Client: The target is mannose-6-phosphate isomerase from Actinomycetes.

Target sequence: MLEFSERPWGTYQVLHSNAFSQVKEITVKAGARLSYQTHEKRAEHWFITQGPAIVTIDGVTKTLQMGDSVDIAVGVAHRMAAPETNGVTFIEVQTGTYFGEDDIVRLEDDFGRN

Starting minibinder sequence: VSKKDRKLTIEVNFGGQPLIMEFYATGGEILKLELYTLKGEFVAKDDEPKGLRAKDNVLTIIEKDPFDYEVDLDDEAKKKAKAFIKLLKADQ

Modelled complex:
């Protein structure tokens, strides 16, 4: 088993990792909202395994159901949120050459340890 | 170097649920946060917050990976969060 983490918003688990891809299973608690972010060195694919999920890609918000997916190109802003009525589970496939923690570009940061 | 301990306690709305969020910091570093019900029952803990952003009436908790997350603040909680952020910046 690769990395697993519990957070106030849900959980994530790394399922697979190699030089050009990383795969995670991510759960989001009912009502939780994750922030907008972009990545400079990786693209992502989200496949919804438990929904409905509220997904915003490049400013466009839509609801995805179990079995729906979305592609997120390098540099495209994205966020996941769960409705107040249910949690969300999705598989995230990352592609690129770098998956480190510093490849998260935050649109605004009032305070952080950079 | 002298380290200053700081604590912030605010009421937030997390996904439609009012909760008490408590932050603990020393020397300008956030050590952890905890969430409680309004009656004081433990809900969750975050040992790895990296930063905070207070904009409009949303507080973003910045984490290492994979995601930052958000809670909603009323105007009073927003003022407290912004003051806390200023203190943390000054402590660094």
């Amino acid at each position: 088993m690769l990395e697993f983490s519990e957070r106030p918003w849900g959980t994530y688990q790394v399922l697979h990792s190699n030089a050009f891809s990383q795969v995670k299973e991510i759960t989001v608690k009912a009502g939780a909202r994750l922030s907008y972010q972009t990545h400079e060195k990786r693209a992502e694919h989200w496949f919804i395994t438990q929904g409905p999920a509220i997904v915003t890609i490049d400013g466009v918000t839509k609801t995805l159901q179990m079995g729906d997916s979305v592609d997120i190109a390098v540099g495209v802003a994205h966020r996941m949120a769960a409705p107040e009525t249910n949690g969300v589970t999705f598989i995230e496939v990352q592609t690129g050459t770098y998956f480190g923690e510093d490849d998260i570009v935050r649109l605004e940061d009032d305070f952080g340890r950079n | 170097v002298s380290k200053k301990d700081r604590k912030l306690t605010i009421e937030v709305n997390f996904g439609g649920q009012p909760l008490i969020m408590e932050f603990y910091a020393t020397g300008g570093e956030i050590l952890k946060l905890e969430l409680y019900t309004l009656k004081g029952e433990f809900v969750a803990k975050d040992d790895e917050p990296k930063g905070l952003r207070a904009k409009d009436n949303v507080l973003t908790i910045i984490e290492k990976d994979p995601f930052d997350y958000e809670v909603d603040l009323d105007d009073e909680a927003k003022k407290k969060a912004k003051a806390f952020i200023k203190l943390l910046k000054a402590d660094q």

Consultant: Nothing here is measured; the structures and the effects on binding are all computed predictions.

Client: The first trial puts arginine in place of the binder's Ile62. I need predicted binding at least as good as the starting design's. Does it clear that bar?

Consultant: Yes, it roughly matches it. Both side chains rest against target Arg106. Arginine adds a salt bridge to target Asp109 but brings its positive charge near Arg106, so attraction and repulsion may cancel. The starting sequence remains the working design.

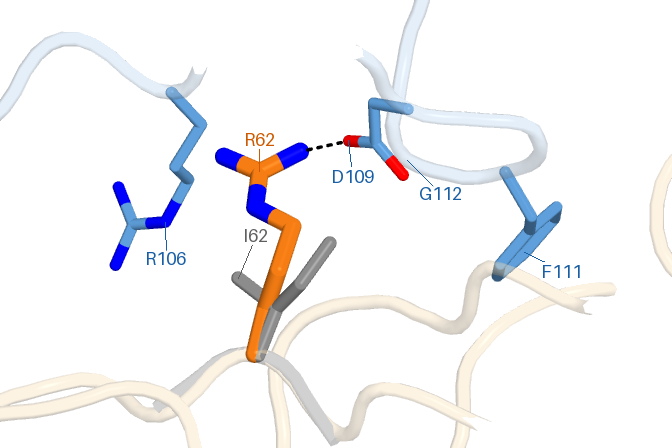
Arginine (orange) in place of binder Ile62 (gray), with target Arg106 and Asp109 (blue). Here and below, any dashes link polar atoms that lie close in one sampled model; a bond that most other predictions lack is treated as absent in the text.

Client: Is valine in place of binder Gly51 a predicted improvement or a regression?

Consultant: A regression. Glycine only grazes target Phe111, while valine makes no lasting contact, and binder Ala44 loses its packing against target Pro8. A branched side chain may shift how the binder's strands sit. Glycine stays.

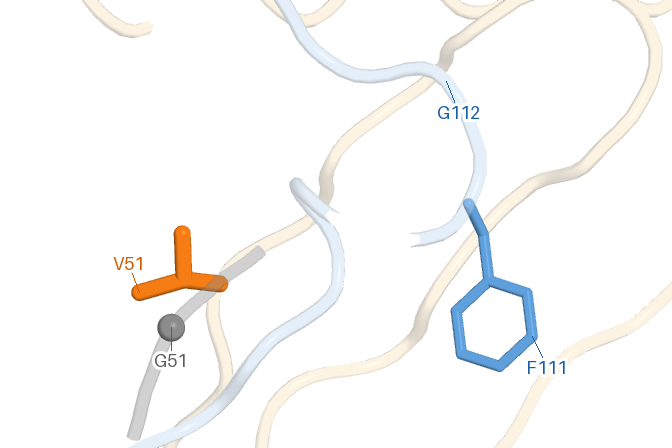
Valine in place of binder Gly51, with target Phe111 and Gly112.

Client: Does tryptophan in place of binder Asp72 compromise binding?

Consultant: Yes, severely, by the prediction. Aspartate, in the binder's seventh strand, forms a salt bridge with target Arg33. With tryptophan, the binder cannot be placed reliably, perhaps because a bulky neutral ring cannot replace that charge pairing. Aspartate is kept.

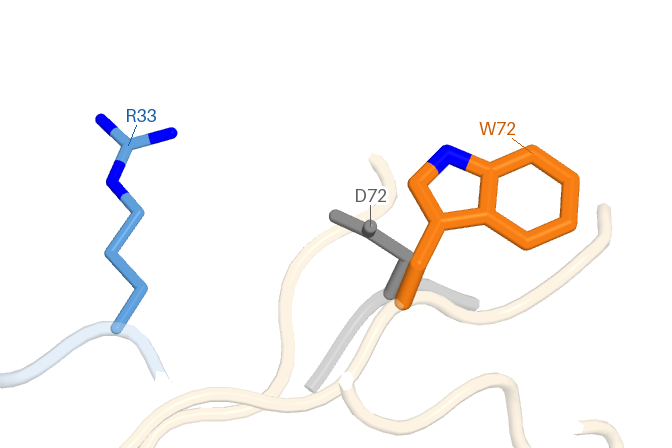
Tryptophan in place of binder Asp72, with target Arg33.

Client: Does aspartate in place of binder Glu70 at least equal the working design?

Consultant: No, it is predicted to fall short. Glutamate forms salt bridges with target Arg33 and Arg79. Aspartate keeps the backbone hydrogen bond to Arg33, packs against it and hydrogen-bonds to target Ser35, but loses the bridges. The charge is unchanged, so reach probably matters. Glutamate stays.

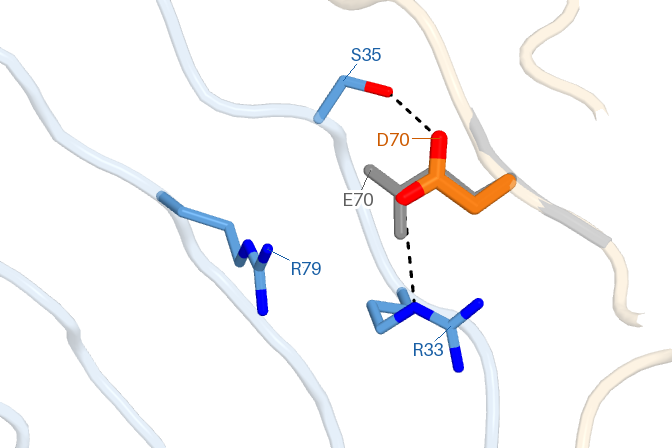
Aspartate in place of binder Glu70, with target Arg33, Ser35 and Arg79.

Client: Is leucine in place of binder Lys55 a step forward or back?

Consultant: A large step back in predicted binding. Lysine, in the fifth strand, only brushes target Asp110, yet the leucine variant has no dependable bound arrangement. So faint a contact does not explain so large a loss. Lysine is retained.

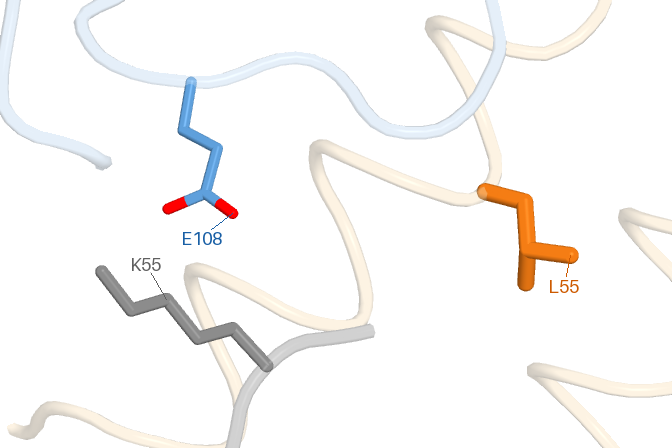
Leucine in place of binder Lys55, overlaid on the earlier design's pose, with target Glu108.

Client: Does serine in place of binder Thr60 harm predicted binding?

Consultant: Yes, greatly. Threonine, in the sixth strand, has only marginal contact with target Ser35, and with serine the binder's placement becomes uncertain. The contacts leave this unexplained, though threonine's branched side chain may help hold the strand's shape. Threonine stays.

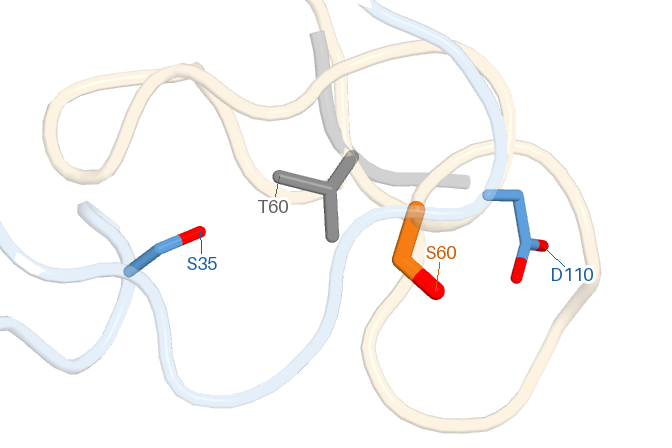
Serine in place of binder Thr60, overlaid on the earlier design's pose, with target Ser35 and Asp110.

Client: With arginine in place of binder Glu63, is the variant as good as the working design?

Consultant: No, it is predicted to fall far short. Glutamate makes a salt bridge with target Arg7 and a backbone hydrogen bond to target Arg106. No convincing complex emerges with arginine, plausibly because attraction to Arg7 turns into repulsion. The substitution is dropped.

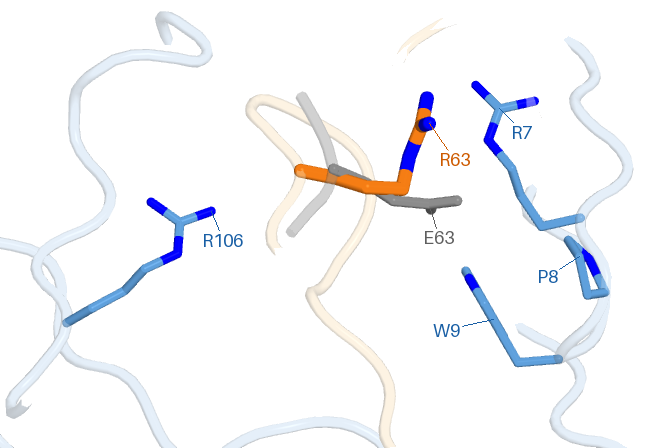
Arginine in place of binder Glu63, with target Arg7, Pro8, Trp9 and Arg106.

Client: In terms of binding, is leucine in place of binder Gly15 an improvement or a regression?

Consultant: A predicted improvement. This loop glycine scarcely reaches target Gly31 and Glu84, whereas leucine packs against target Lys29 and Ala32. Its hydrocarbon side chain likely suits alanine's methyl group and the nonpolar stem of lysine. Leu15 joins the working design.

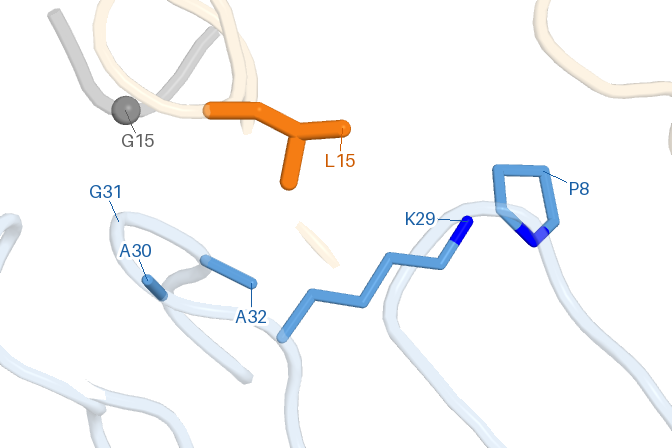
Leucine in place of binder Gly15, with target Lys29, Gly31 and Ala32.

Client: Does tryptophan in place of binder Asp65 compromise that design?

Consultant: Yes, its computed binding is far worse. In the working design, this loop aspartate forms a salt bridge with target Lys24, makes a backbone hydrogen bond to target Arg7 and lies against target Glu101. Tryptophan leaves the docking unresolved; lost charge and added bulk may both contribute. Aspartate stays.

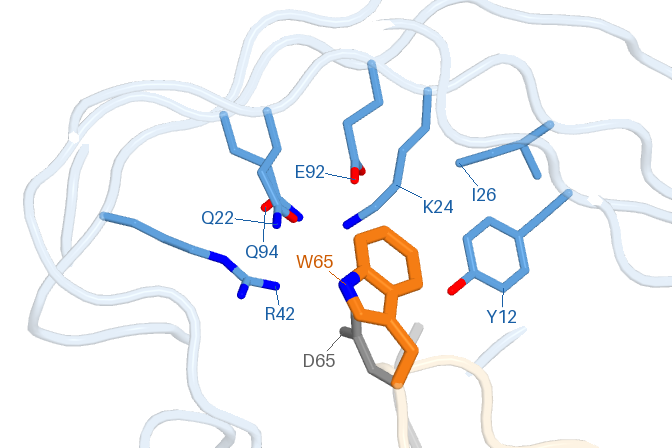
Tryptophan in place of binder Asp65, with target Tyr12, Lys24 and Arg42.

Client: Does tyrosine in place of binder Phe67 meet the bar set by the working design?

Consultant: Yes, and it is predicted to surpass it. Phenylalanine sits against target Trp9, Ile26, Leu34 and Phe90. Tyrosine trades Phe90 for target Tyr12, and adds a hydrogen bond to target Glu92 and a backbone hydrogen bond to Trp9. A ring with a polar tip seems to suit this partly polar patch, even though binder Asp65 now approaches the like charge of target Glu3. Tyr67 is carried forward.

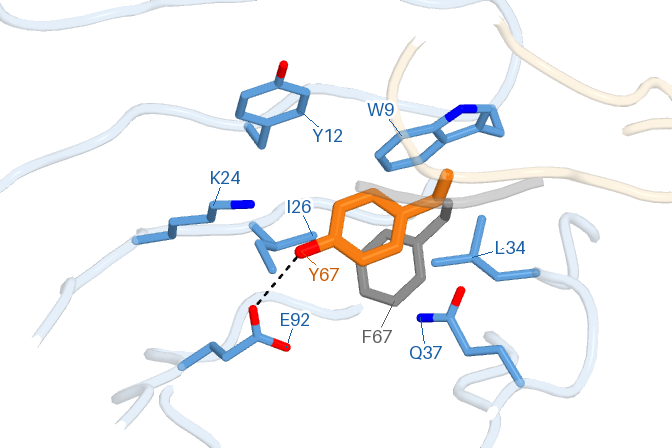
Tyrosine in place of binder Phe67, with target Trp9, Tyr12, Ile26, Leu34 and Glu92.

Client: Is aspartate in place of binder Pro66 a gain or a loss?

Consultant: A gain in modelled binding. Proline lies against target Glu101 and Ile104, with a backbone hydrogen bond to target Arg7. Aspartate keeps Ile104, packs against target His39, makes a backbone hydrogen bond to target Gln37 and forms a salt bridge with target Arg42.

Nearby, binder Asp65 gains a backbone hydrogen bond to target Arg106 and is no longer close to target Glu3, while binder Tyr67 loses target Leu34 and Glu92. The loop appears to resettle, with the new polar contacts outweighing the losses. Asp66 enters the working design.

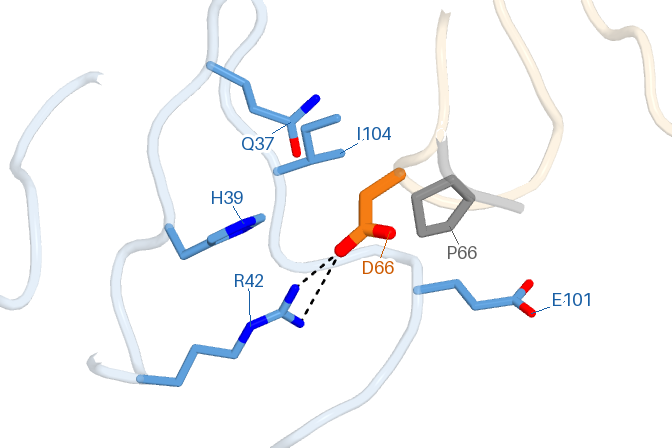
Aspartate in place of binder Pro66, with target Gln37, His39, Arg42 and Ile104.

Client: Does glutamine in place of binder Leu15 weaken predicted binding?

Consultant: Yes, by a wide margin. Glutamine still touches target Lys29 and Ala32, but the backbone hydrogen bond with target Gly31 gives way to simple packing, and binder Arg53 loses contact with target Asp109. Since leucine outperforms both glycine and glutamine, this spot probably rewards nonpolar bulk. Leucine stays.

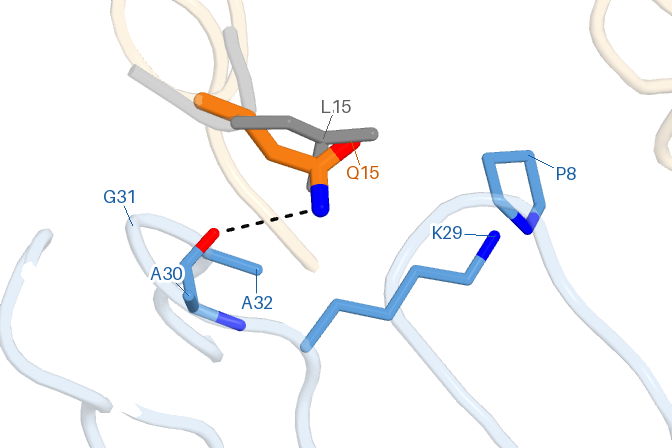
Glutamine in place of binder Leu15, with target Lys29, Gly31 and Ala32.

Client: Is asparagine in place of binder Glu48 at least as good as the working design?

Consultant: Yes, it is expected to be about equal. Either loop residue leans against target Arg7 without a salt bridge, which suggests the negative charge contributes little here. The working design keeps glutamate.

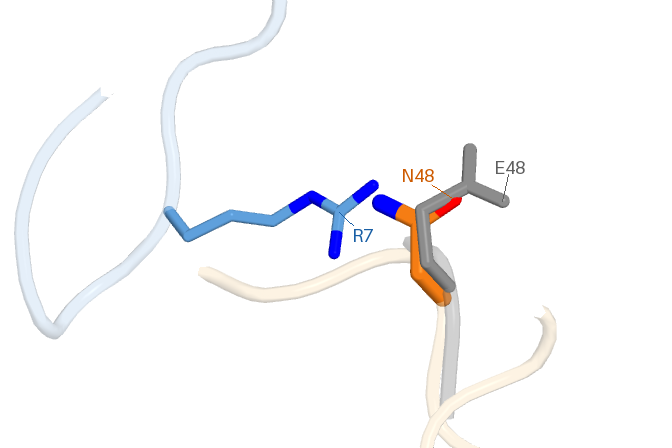
Asparagine in place of binder Glu48, with target Arg7.

Client: Is tryptophan in place of binder Lys55 an improvement or a regression?

Consultant: A large predicted regression. Lysine's contact with target Asp110 is still slight, yet tryptophan, like leucine, yields no trustworthy placement. Again the contacts don't explain it. Both substitutions exchange a positive charge for a hydrophobic group, so longer-range attraction or a polar surface may matter. Lysine remains.

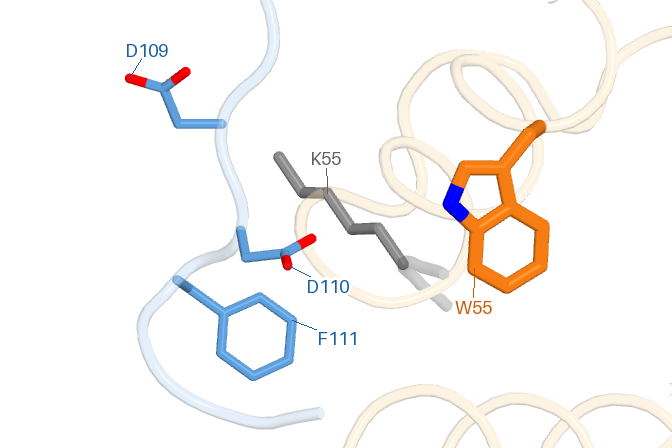
Tryptophan in place of binder Lys55, overlaid on the earlier design's pose, with target Asp109, Asp110 and Phe111.

Client: Does tryptophan in place of binder Asp68 compromise binding?

Consultant: Yes, the prediction is far worse. Aspartate pairs backbone to backbone with target Ser35 and rests against target Arg106, forming a salt bridge. The tryptophan variant has no well-defined bound position, probably because it removes the charge and crowds the backbone pairing. Aspartate is kept.

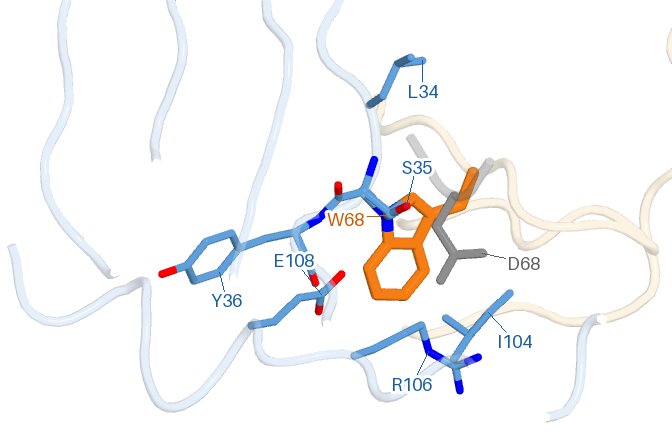
Tryptophan in place of binder Asp68, with target Ser35 and Arg106.

Client: With histidine in place of binder Arg53, does predicted binding reach the working design's level?

Consultant: Yes, it is about on par. Arginine lies along target Glu108, Asp109 and Asp110 and hydrogen-bonds to the backbone of Glu108. Histidine covers the same residues, hydrogen-bonding to Glu108 and Asp110, including the latter's backbone. Packing and hydrogen bonds may matter more here than a full positive charge. Arginine stays.

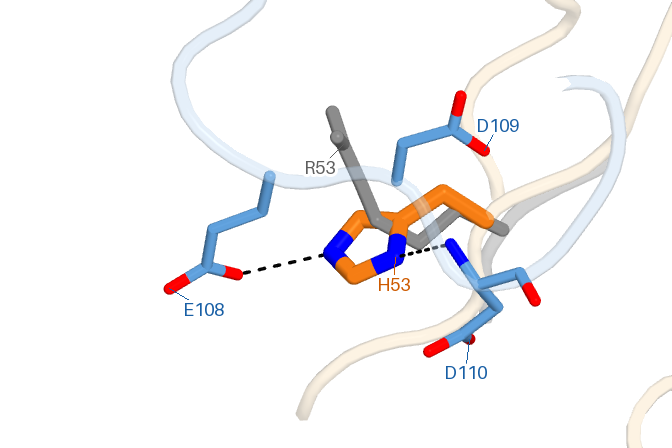
Histidine in place of binder Arg53, with target Glu108, Asp109 and Asp110.

Client: Which design comes out best overall?

Consultant: The one with leucine in place of Gly15, aspartate in place of Pro66 and tyrosine in place of Phe67. It is predicted to bind far better than the starting design, and its interface is modelled with confidence.

Final sequence: VSKKDRKLTIEVNFLGQPLIMEFYATGGEILKLELYTLKGEFVAKDDEPKGLRAKDNVLTIIEKDDYDYEVDLDDEAKKKAKAFIKLLKADQ

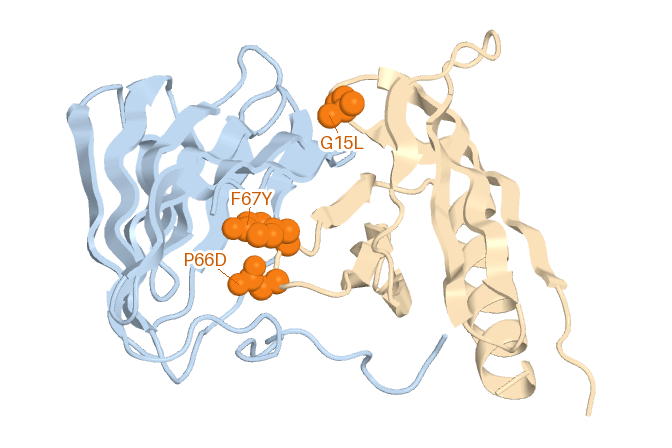
The whole final complex, with the target pale blue, the binder pale orange and the side chains that differ from the start as orange spheres.

Client: What does this target want from a binder?

Consultant: The predictions favor acidic side chains facing the target's arginines. In the final design, binder Glu63 and Asp65 pair with target Arg7, binder Asp66 with target Arg42, and binder Asp68 with target Arg106. Binder Glu70 and Asp72 meet target Arg33, with Glu70 also reaching target Arg79. Backbone pairing joins binder positions 15, 68 and 70 to target Gly31, Ser35 and Arg33, respectively.

They also favor nonpolar bulk at binder position 15 and tyrosine at 67, which ends up against target Trp9, Tyr12 and Ile26 and hydrogen-bonded to target Lys24. Binder Phe14 and Tyr69 cover target Pro8 and Trp9, though no trial tests them. Binder positions 48, 53 and 62 tolerate the alternatives tried, without gain.

The predictions argue against replacing the salt-bridging acids with tryptophan or a positive charge, shortening binder Glu70, or making position 15 polar. They also favor keeping binder Gly51, Lys55 and Thr60: a residue that hardly meets the target is not necessarily free to change.